The binder covered a long, mostly helical face of an interferon from eels (Anguilliformes). Aromatic and aliphatic side chains lay along this surface, bordered by lysines, arginines and acidic residues. The binder, a 70-residue miniprotein, rested against it mainly through its first helix. All structures and binding outcomes described here came from computational prediction, and none was measured.

Target sequence: MGDAVTQRISNPQTLNRLYEHTTNLQAVERIIFIHEAVNSIHELYINYAKHDGVTWDPKKLQEFQVKLHRQASELQQCIRKLKSRASHPSSYKKIKTYFKRLLLESKNYSTSDWEAVRAEVLIHLRRLDILGSVEQ

Starting binder sequence: SLEGLSDEEKEDLILDQLDKRYFRIRRFMRAFRRKMLRKRLAKSGGKDKKAAAELEEIDEEEAEDAAEEN

In silico complex, binder last:
């Protein structure tokens, strides 16, 4: 019937190709991509916490936000230690643009829109886990 | 898919995925840093004491994460 809000920003095939491309990048470039995604998800959930229709257990939502912040900070410190020798690949720019659009539109999201966002974030987290498991 | 899961089950699932990714990504970052530090140390003929100290710190971080993960 209606499309999920996340599909209006990017279709599933485009996101699949983005992650496949990133899998083939160097380790430092994959770390940079992972950091951008984690940081963006953290910012997104700061906005979710302000939404009147939050359905999460408050303690679990807070735990999720704290863990996202911690992971983003550790990734950022790792990147700083690498002295930023890698350029930012096109997949980094595309994921950054995707999350910027999602974040901006999220200010007007309903409770059902946020449920679609949670499903999408779960997919992102699973794909980020795969990126972090690739040796070299 | 998330179909058929209660709200509580969805919350638990996404938290579990974040936790699993956390330890896996930390292992990834450590492996990469070890590789770079070992190259630095070898190039210096074993004289880069800062690289050697950082390698020991990574071992300590790994032991702490293994204890926390279990």
């Amino acid at each position: 019937m209606g499309d999920a809000v996340t599909q209006r920003i990017s279709n599933p095939q485009t996101l699949n190709r983005l992650y496949e491309h990133t899998t083939n990048l160097q380790a430092v470039e994959r770390i940079i991509f992972i950091h951008e995604a984690v940081n963006s998800i953290h910012e997104l959930y700061i906005n979710y916490a302000k939404h009147d229709g939050v359905t999460w257990d408050p303690k679990k939502l807070q735990e999720f936000q704290v863990k996202l912040h911690r992971q983003a900070s550790e990734l950022q410190q790792c990147i700083r230690k690498l002295k930023s020798r890698a350029s930012h690949p096109s997949s980094y720019k595309k994921i950054k643009t995707y999350f910027k659009r999602l974040l901006l539109e999220s200010k007007n999201y309903s409770t059902s829109d946020w449920e679609a966002v949670r499903a999408e974030v779960l997919i992102h987290l699973r794909r980020l886990d795969i990126l972090g498991s690739v040796e070299q | 898919s998330l179909e058929g899961l209660s709200d509580e089950e969805k919350e638990d699932l996404i938290l579990d995925q974040l936790d699993k990714r956390y330890f896996r990504i930390r292992r990834f970052m450590r492996a990469f840093r070890r590789k770079m530090l070992r190259k630095r140390l070898a190039k210096s003929g074993g004289k880069d004491k800062k690289a050697a100290a950082e390698l020991e710190e990574i071992d300590e971080e790994e032991a702490e994460d293994a204890a926390e993960e279990n």

Each variant was built on the template, meaning the best design up to that point, and was compared with it. Substitutions always refer to the binder.

The first variant combined E8M and M29K. Binder Glu8 had formed a salt bridge with target Lys60, while Met29 had lain against target Ile31, Leu75 and Cys78. The predicted effect was neutral, and the starting design remained the template. Met8 hardly reached Lys60. Lys29 kept the contact with Cys78 but otherwise turned to polar partners, forming a salt bridge with target Glu74 and a hydrogen bond with Gln77. New polar contacts may have offset the lost ones.

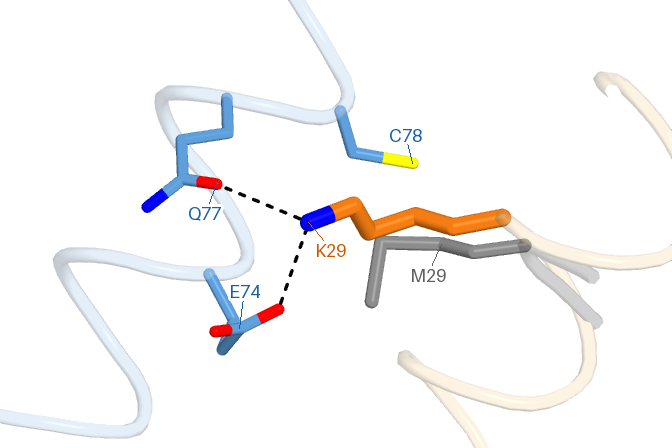
M29K near target Glu74, Gln77 and Cys78, with the old binder laid onto the new pose, the old side chain gray, the new one orange and target residues blue. Each close-up shows one of several predicted models, with close polar atoms joined by dashes; the description keeps to bonds found in a majority of the models.

R26N and F28Q were tested together. Binder Arg26 had paired with target Glu74, and the Phe28 ring had touched target Ala27, Arg30, Ile31 and Gly132. The modelled interface was essentially unchanged, so neither substitution was kept. Asn26 only grazed Glu74, while Gln28 stayed against Gly132 and hydrogen-bonded to the backbone of target Val134. Apparently neither the salt bridge nor the ring was indispensable, although the new hydrogen bond may have supplied some compensation.

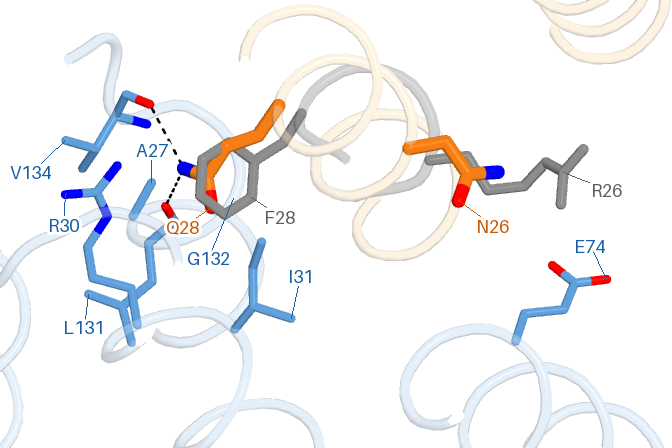
F28Q and R26N with target Ala27, Arg30, Ile31, Glu74, Gly132 and Val134.

Another pair was F32D and K35R. Binder Phe32 had covered a nonpolar patch made of target Ala27, Val28, Ile31 and Leu82, whereas Lys35 had no consistent partner. The modelled interface deteriorated, and the pair was discarded. The binder could not be placed reliably, so there were no new contacts to interpret. A carboxylate is costly to remove from water and is poorly suited to such a patch, which made Asp32 the likelier cause, but its effect was not separated from that of Arg35.

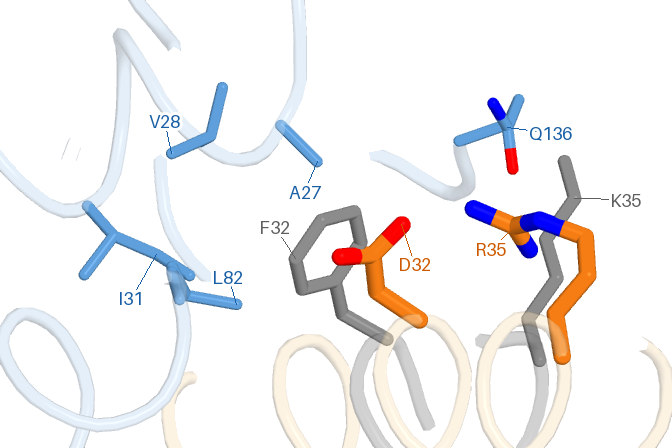
F32D and K35R, with the variant laid onto the earlier design's pose, near target Ala27, Val28, Ile31 and Leu82.

L13Q altered a binder leucine whose only partner had been target Leu122. The predicted effect was negligible, and the template stayed as it was. Gln13 touched the same leucine, and binder Gln17 gained a contact with target Leu125. Glutamine has methylene groups below its amide, and these were probably enough for the modest contact made from this position.

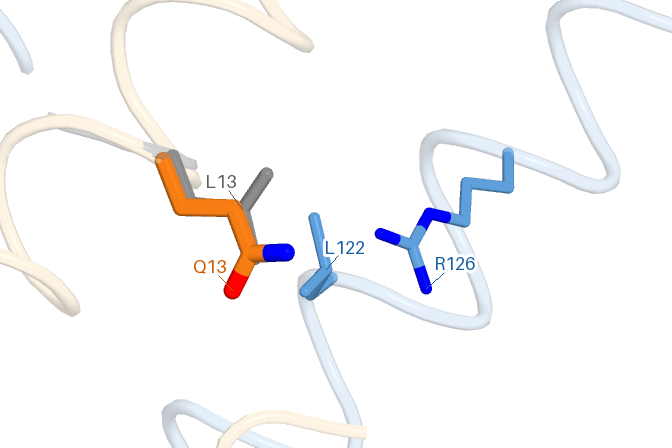
L13Q beside target Leu122 and Arg126.

E8D and F28L shortened two binder side chains: the glutamate paired with target Lys60, and the phenylalanine lying against target Ala27, Arg30, Ile31 and Gly132. Here the modelled interface improved, and the variant became the template. Asp8 preserved the salt bridge, and Leu28 retained Ile31 and Gly132. Elsewhere, binder Asp7 paired with target Arg118, Gln17 reached target Leu125, and Ile25 met target Leu75. Smaller side chains of similar chemistry may have let the helix settle more comfortably, though neither substitution could be credited alone.

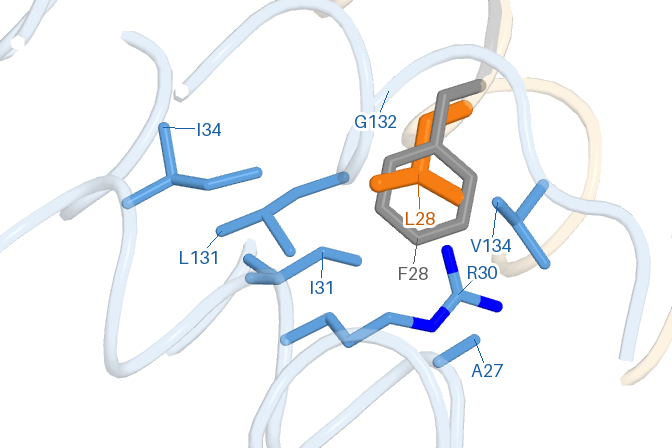
F28L among target Ala27, Arg30, Ile31, Ile34 and Gly132.

L13I was then combined with R21W. Binder Leu13 had touched target Leu122, and Arg21 had stretched across target Leu125 and Leu128 while forming a salt bridge with Asp129. The modelled interface neither improved nor deteriorated appreciably, and the pair was not retained. Ile13 kept its contact with Leu122. Trp21 lay against target Val38, Gln71, Leu128 and Asp129, while binder Leu18 lost touch with Gln71. The added surface of the indole may have roughly balanced that loss and the missing salt bridge.

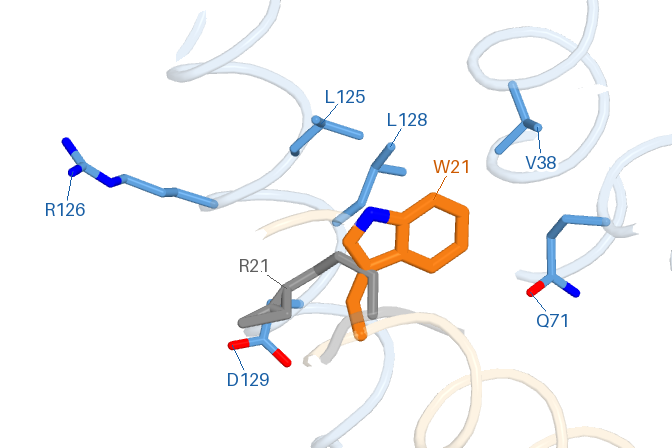
R21W with target Val38, Gln71, Leu125, Leu128 and Asp129.

D12S replaced a binder aspartate that had formed a salt bridge with target Lys60. Its predicted effect was negative, and Asp12 stayed. Ser12 still hydrogen-bonded to the lysine, but binder Glu11 no longer rested against it. A neutral hydroxyl lacks the electrostatic attraction of a carboxylate, so the result suggested that the charge at position 12 mattered beyond its ability to accept a hydrogen bond.

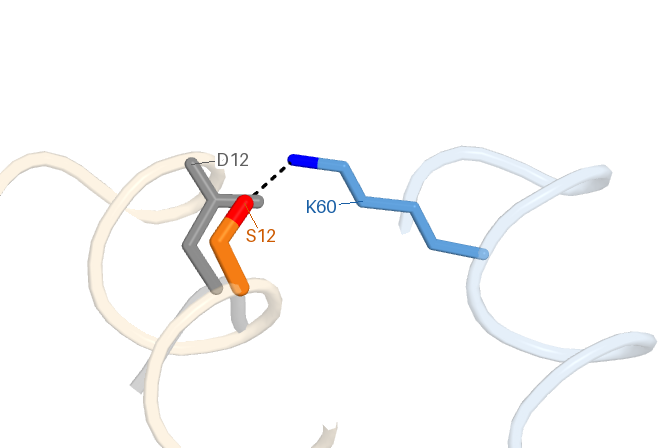
D12S next to target Lys60.

Y22F removed just a hydroxyl group. Binder Tyr22 had lain against target Arg70, Gln71 and Glu74, hydrogen-bonding to the arginine and the glutamate. The modelled interface deteriorated, so the tyrosine was retained. Phe22 touched the same residues but could make no side-chain hydrogen bonds, and farther along the helix binder Asp7 and Lys10 lost their contacts with target Arg118. Since the ring stayed in place, the hydroxyl was probably what suited tyrosine to these polar surroundings.

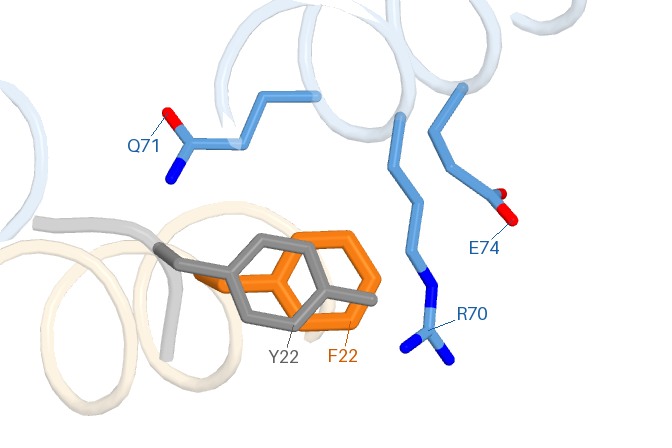
Y22F against target Arg70, Gln71 and Glu74.

L18H changed a central binder residue. Leu18 had been surrounded by target Phe64, Lys67, Leu68, Gln71 and Leu125, with a backbone hydrogen bond to Gln71. The predicted effect was strongly positive, and this variant took over as the template. His18 hydrogen-bonded to target Gln71 and Asp129 and kept the contact with Leu125. An imidazole offers a compact ring together with nitrogens that can donate or accept hydrogen bonds, which plausibly suited a site where nonpolar and polar groups met. Its exact partners varied in later models of the same design, which placed it against Phe64, Lys67, Leu68 and Gln71, so the bond to Asp129 was uncertain.

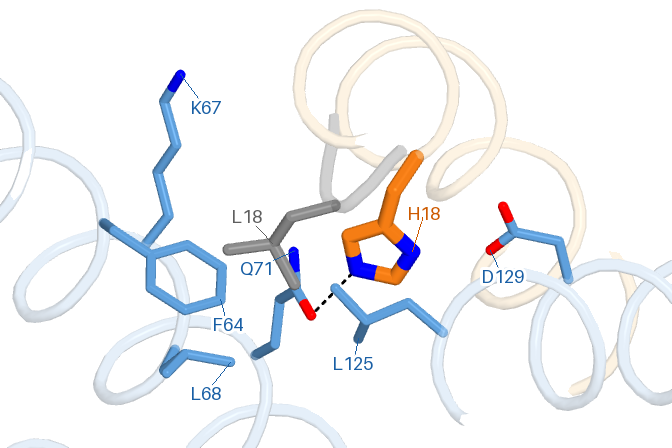
L18H among target Phe64, Lys67, Leu68, Gln71, Leu125 and Asp129.

L15E put a charge at a binder position where leucine had contacted target Trp56, Phe64 and Leu122. The modelled interface deteriorated sharply, and the substitution was rejected. Glu15 lost those nonpolar contacts and sat close to target Glu63. The variant most likely paid twice, giving up hydrophobic burial and bringing like charges together. An acidic residue had been useful at position 12, but about one helical turn away the target presented very different chemistry.

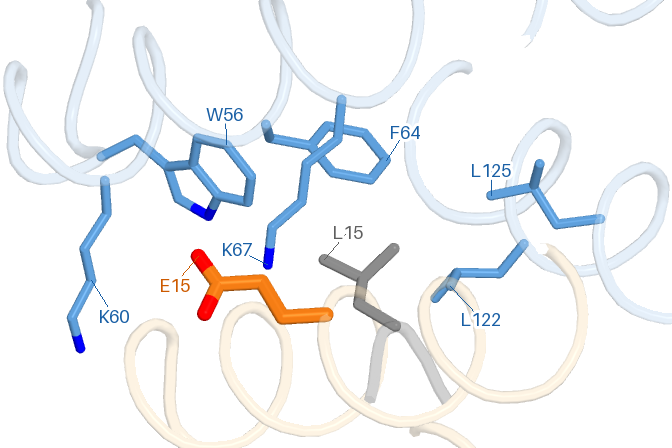
L15E with target Trp56, Lys60, Phe64, Lys67 and Leu122.

F32Q returned to the binder phenylalanine that covered target Ala27, Val28, Ile31 and Leu82. The predicted effect was positive, and Gln32 was carried forward in a new template. The glutamine still touched Val28, Ile31 and Leu82, although binder Met29 lost its contact with Ile31. These contacts did not explain the gain by themselves. One possibility was that glutamine could lay its methylenes on the patch while leaving its neutral amide in water, something the short, charged aspartate tried earlier would have done poorly.

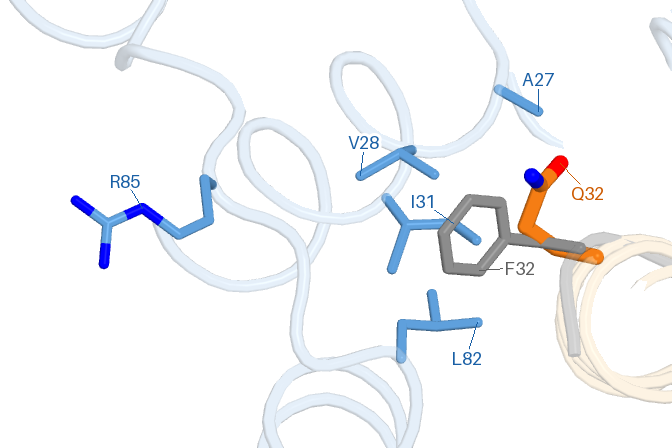
F32Q near target Ala27, Val28, Ile31 and Leu82.

E11D and I25L were both chemically conservative. Binder Glu11 had touched target Trp56, hydrogen-bonded to the backbone of Asp57 and formed a salt bridge with Lys60, while Ile25 had contacted target Leu75. Together they made the modelled interface deteriorate, and both were dropped. Asp11 stayed against Trp56 but lost the backbone bond and paired with target Arg118 instead of Lys60. Leu25 touched target Ile34 and Gly132 as well as Leu75. Binder Asp7 lost its bridge to Arg118, and Ile14 lost contact with Trp56. The shorter acid may have disturbed this network, but the leucine could also have contributed.

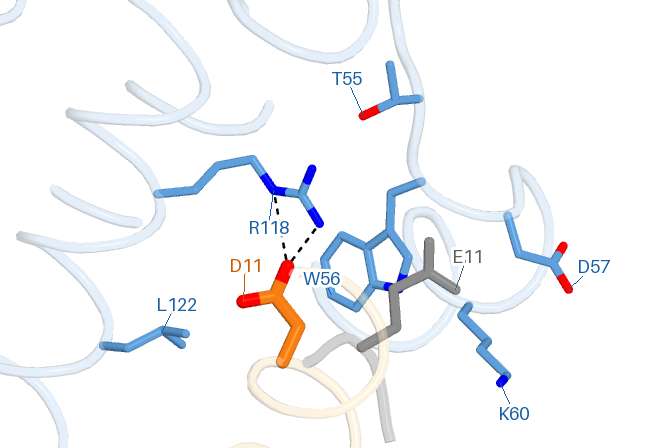
E11D with target Trp56, Asp57, Lys60 and Arg118.

L2M was paired with H18Y. Binder Leu2, in the N-terminal loop, had touched target Leu122, and His18 had lain against target Phe64, Lys67, Leu68 and Gln71. The predicted effect was negative, leaving the template unchanged. Met2 extended to target Arg118 and Ala119. Tyr18 kept the histidine's neighbors, added Leu125 and hydrogen-bonded to Gln71, while binder Tyr22 no longer rested against target Glu74. More contact did not make a better design in this case. The larger ring may have shifted the helix, although the methionine's part was unknown.

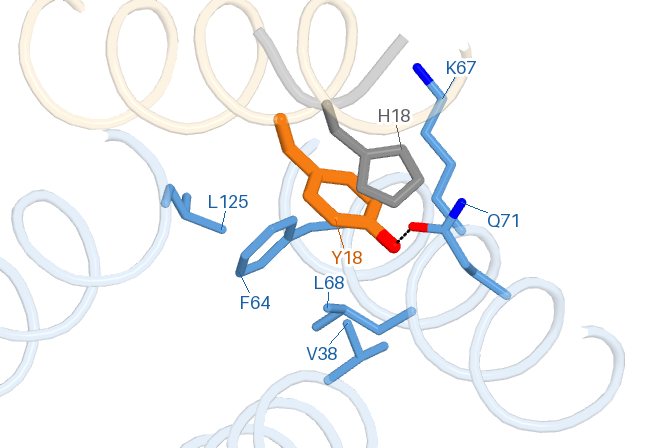
H18Y among target Phe64, Lys67, Leu68, Gln71 and Leu125.

R21G and M36Q came together in another variant. Binder Arg21 had extended over target Leu125, Leu128 and Asp129, and Met36 had touched target Leu82. The modelled interface improved, and both substitutions entered the template. Gly21 made almost no contact, whereas Gln36 stayed against Leu82 and added a hydrogen bond to its backbone. Binder Glu11 also paired with target Arg118, and Gln17 reached target Leu122. The new hydrogen bond was one plausible source of the gain, and relief of crowding at position 21 another. However, bulky tryptophan had been tolerated there, and glycine usually destabilizes a helix, so the case for glycine itself remained open.

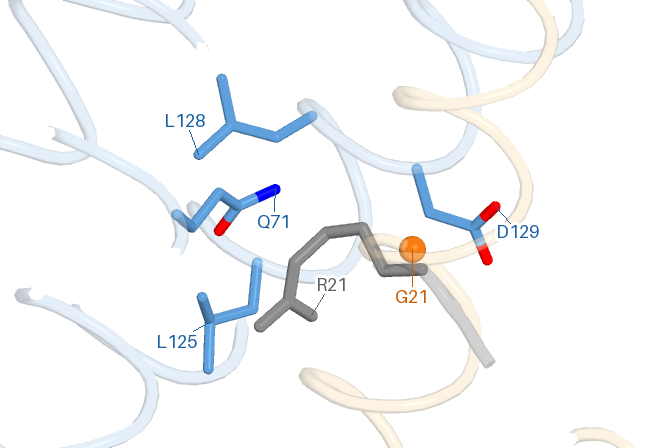
R21G near target Gln71, Leu125, Leu128 and Asp129.

I25Y was tried with Q36D. In this template, binder Ile25 had contacted target Ile34 and Leu128, and Gln36 had both touched target Leu82 and hydrogen-bonded to its backbone. The predicted effect was strongly negative, and the pair was abandoned. Tyr25 spread to target Gln71 and Gly132, while Asp36 scarcely reached Leu82 or Lys83. Binder Tyr22 again slipped off Glu74, and binder Arg33 and Arg40 came near the like-charged target Lys81 and Lys83. Crowding by the tyrosine, loss of the glutamine's hydrogen bond, or both could have been responsible.

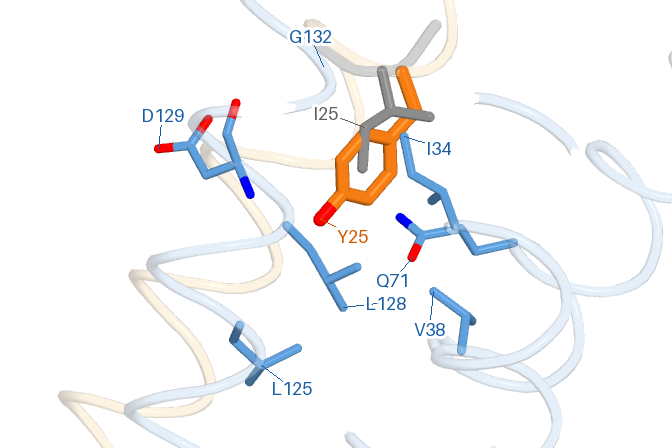
I25Y with target Ile34, Gln71, Leu128 and Gly132.

H18W acted alone on the binder histidine, which in this template had touched target Phe64, Lys67 and Leu125 and hydrogen-bonded to Gln71. The modelled interface deteriorated, so histidine was kept. Trp18 preserved the hydrogen bond and the Leu125 contact but exchanged Phe64 and Lys67 for target Val38 and Leu128. Binder Leu2 lost target Ala119 and Leu122, and Asp7 lost its bridge to Arg118. The indole seemed to be accommodated at the expense of the binder's N-terminal contacts, consistent with the earlier hint from tyrosine that this site preferred a smaller ring.

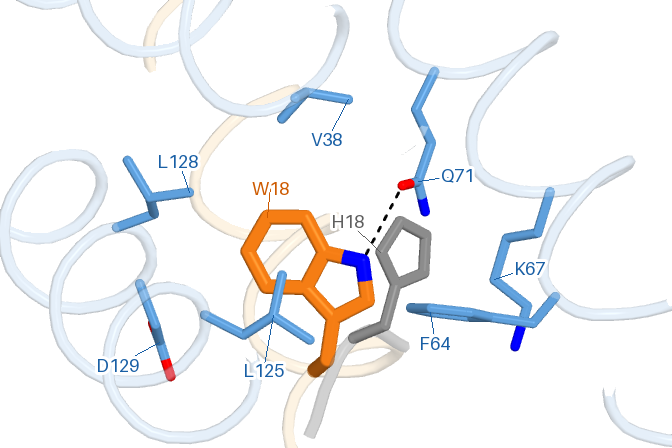
H18W among target Val38, Phe64, Lys67, Gln71, Leu125 and Leu128.

K20Y and Y22V replaced binder Lys20, which had touched target Asp129, and Tyr22, which had lain against target Arg70, Gln71 and Glu74 with a hydrogen bond to the glutamate. Their predicted effect was negative, and neither was adopted. Tyr20 only brushed Asp129, and Val22 retained just a faint contact with Gln71. Valine has neither the reach nor the hydroxyl of tyrosine, so the result agreed with Y22F, although removing a positive charge near Asp129 may also have hurt.

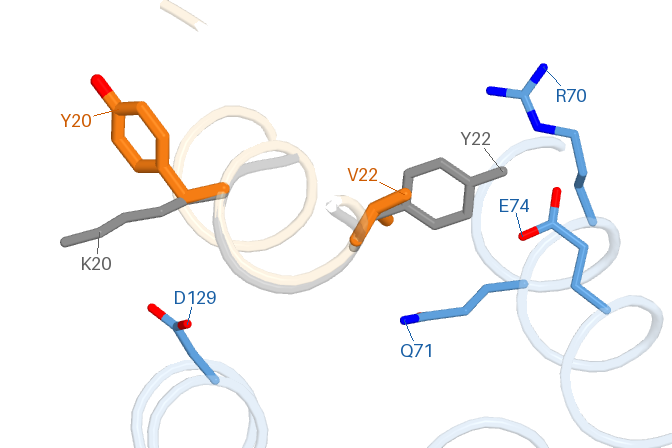
Y22V and K20Y with target Arg70, Gln71, Glu74 and Asp129.

The best design overall was the template formed when R21G and M36Q joined E8D, F28L, L18H and F32Q. Its modelled interface was greatly improved over that of the starting binder and was predicted with confidence.

Final binder sequence: SLEGLSDDEKEDLILDQHDKGYFRIRRLMRAQRRKQLRKRLAKSGGKDKKAAAELEEIDEEEAEDAAEEN

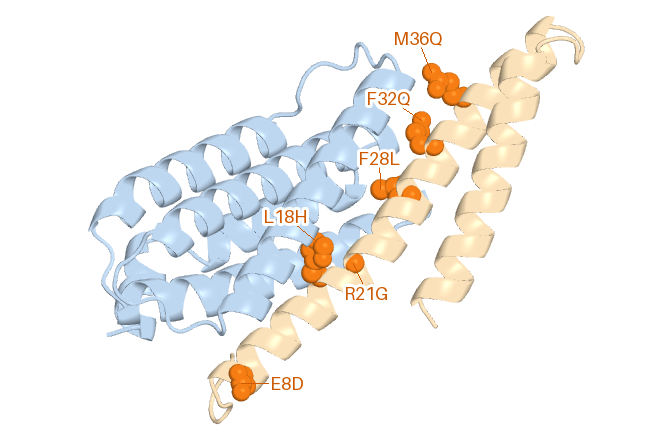
The whole final complex, with the target pale blue, the binder pale orange and side chains that differ from the start shown as orange spheres.

Taken together, the predictions favored a helix with nonpolar side chains at binder positions 14 and 15, facing the target region around Trp56, Phe64 and Leu122. Around them they favored acidic residues directed at target Lys60 and Arg118, with the clearest evidence for Asp12. In the middle, the preferred residues were a compact, hydrogen-bonding histidine at position 18 beside target Gln71, and a tyrosine at position 22 whose hydroxyl reached target Glu74. Farther along, the best design used aliphatic residues at positions 25, 28 and 29 against the surface around target Ile31 and Ile34, and neutral glutamines at 32 and 36 beside target Leu82. Positions 13 and 21 accepted varied side chains.

The predictions argued against an acid at position 15, loss of the charge at 12 or the hydroxyl at 22, and a ring larger than histidine at 18. Aspartate at 11, 32 or 36 and tyrosine at 25 also appeared in poorer variants, though always alongside another substitution. Across this surface, the models favored side chains matched to the local size and polarity over those that simply made more contact.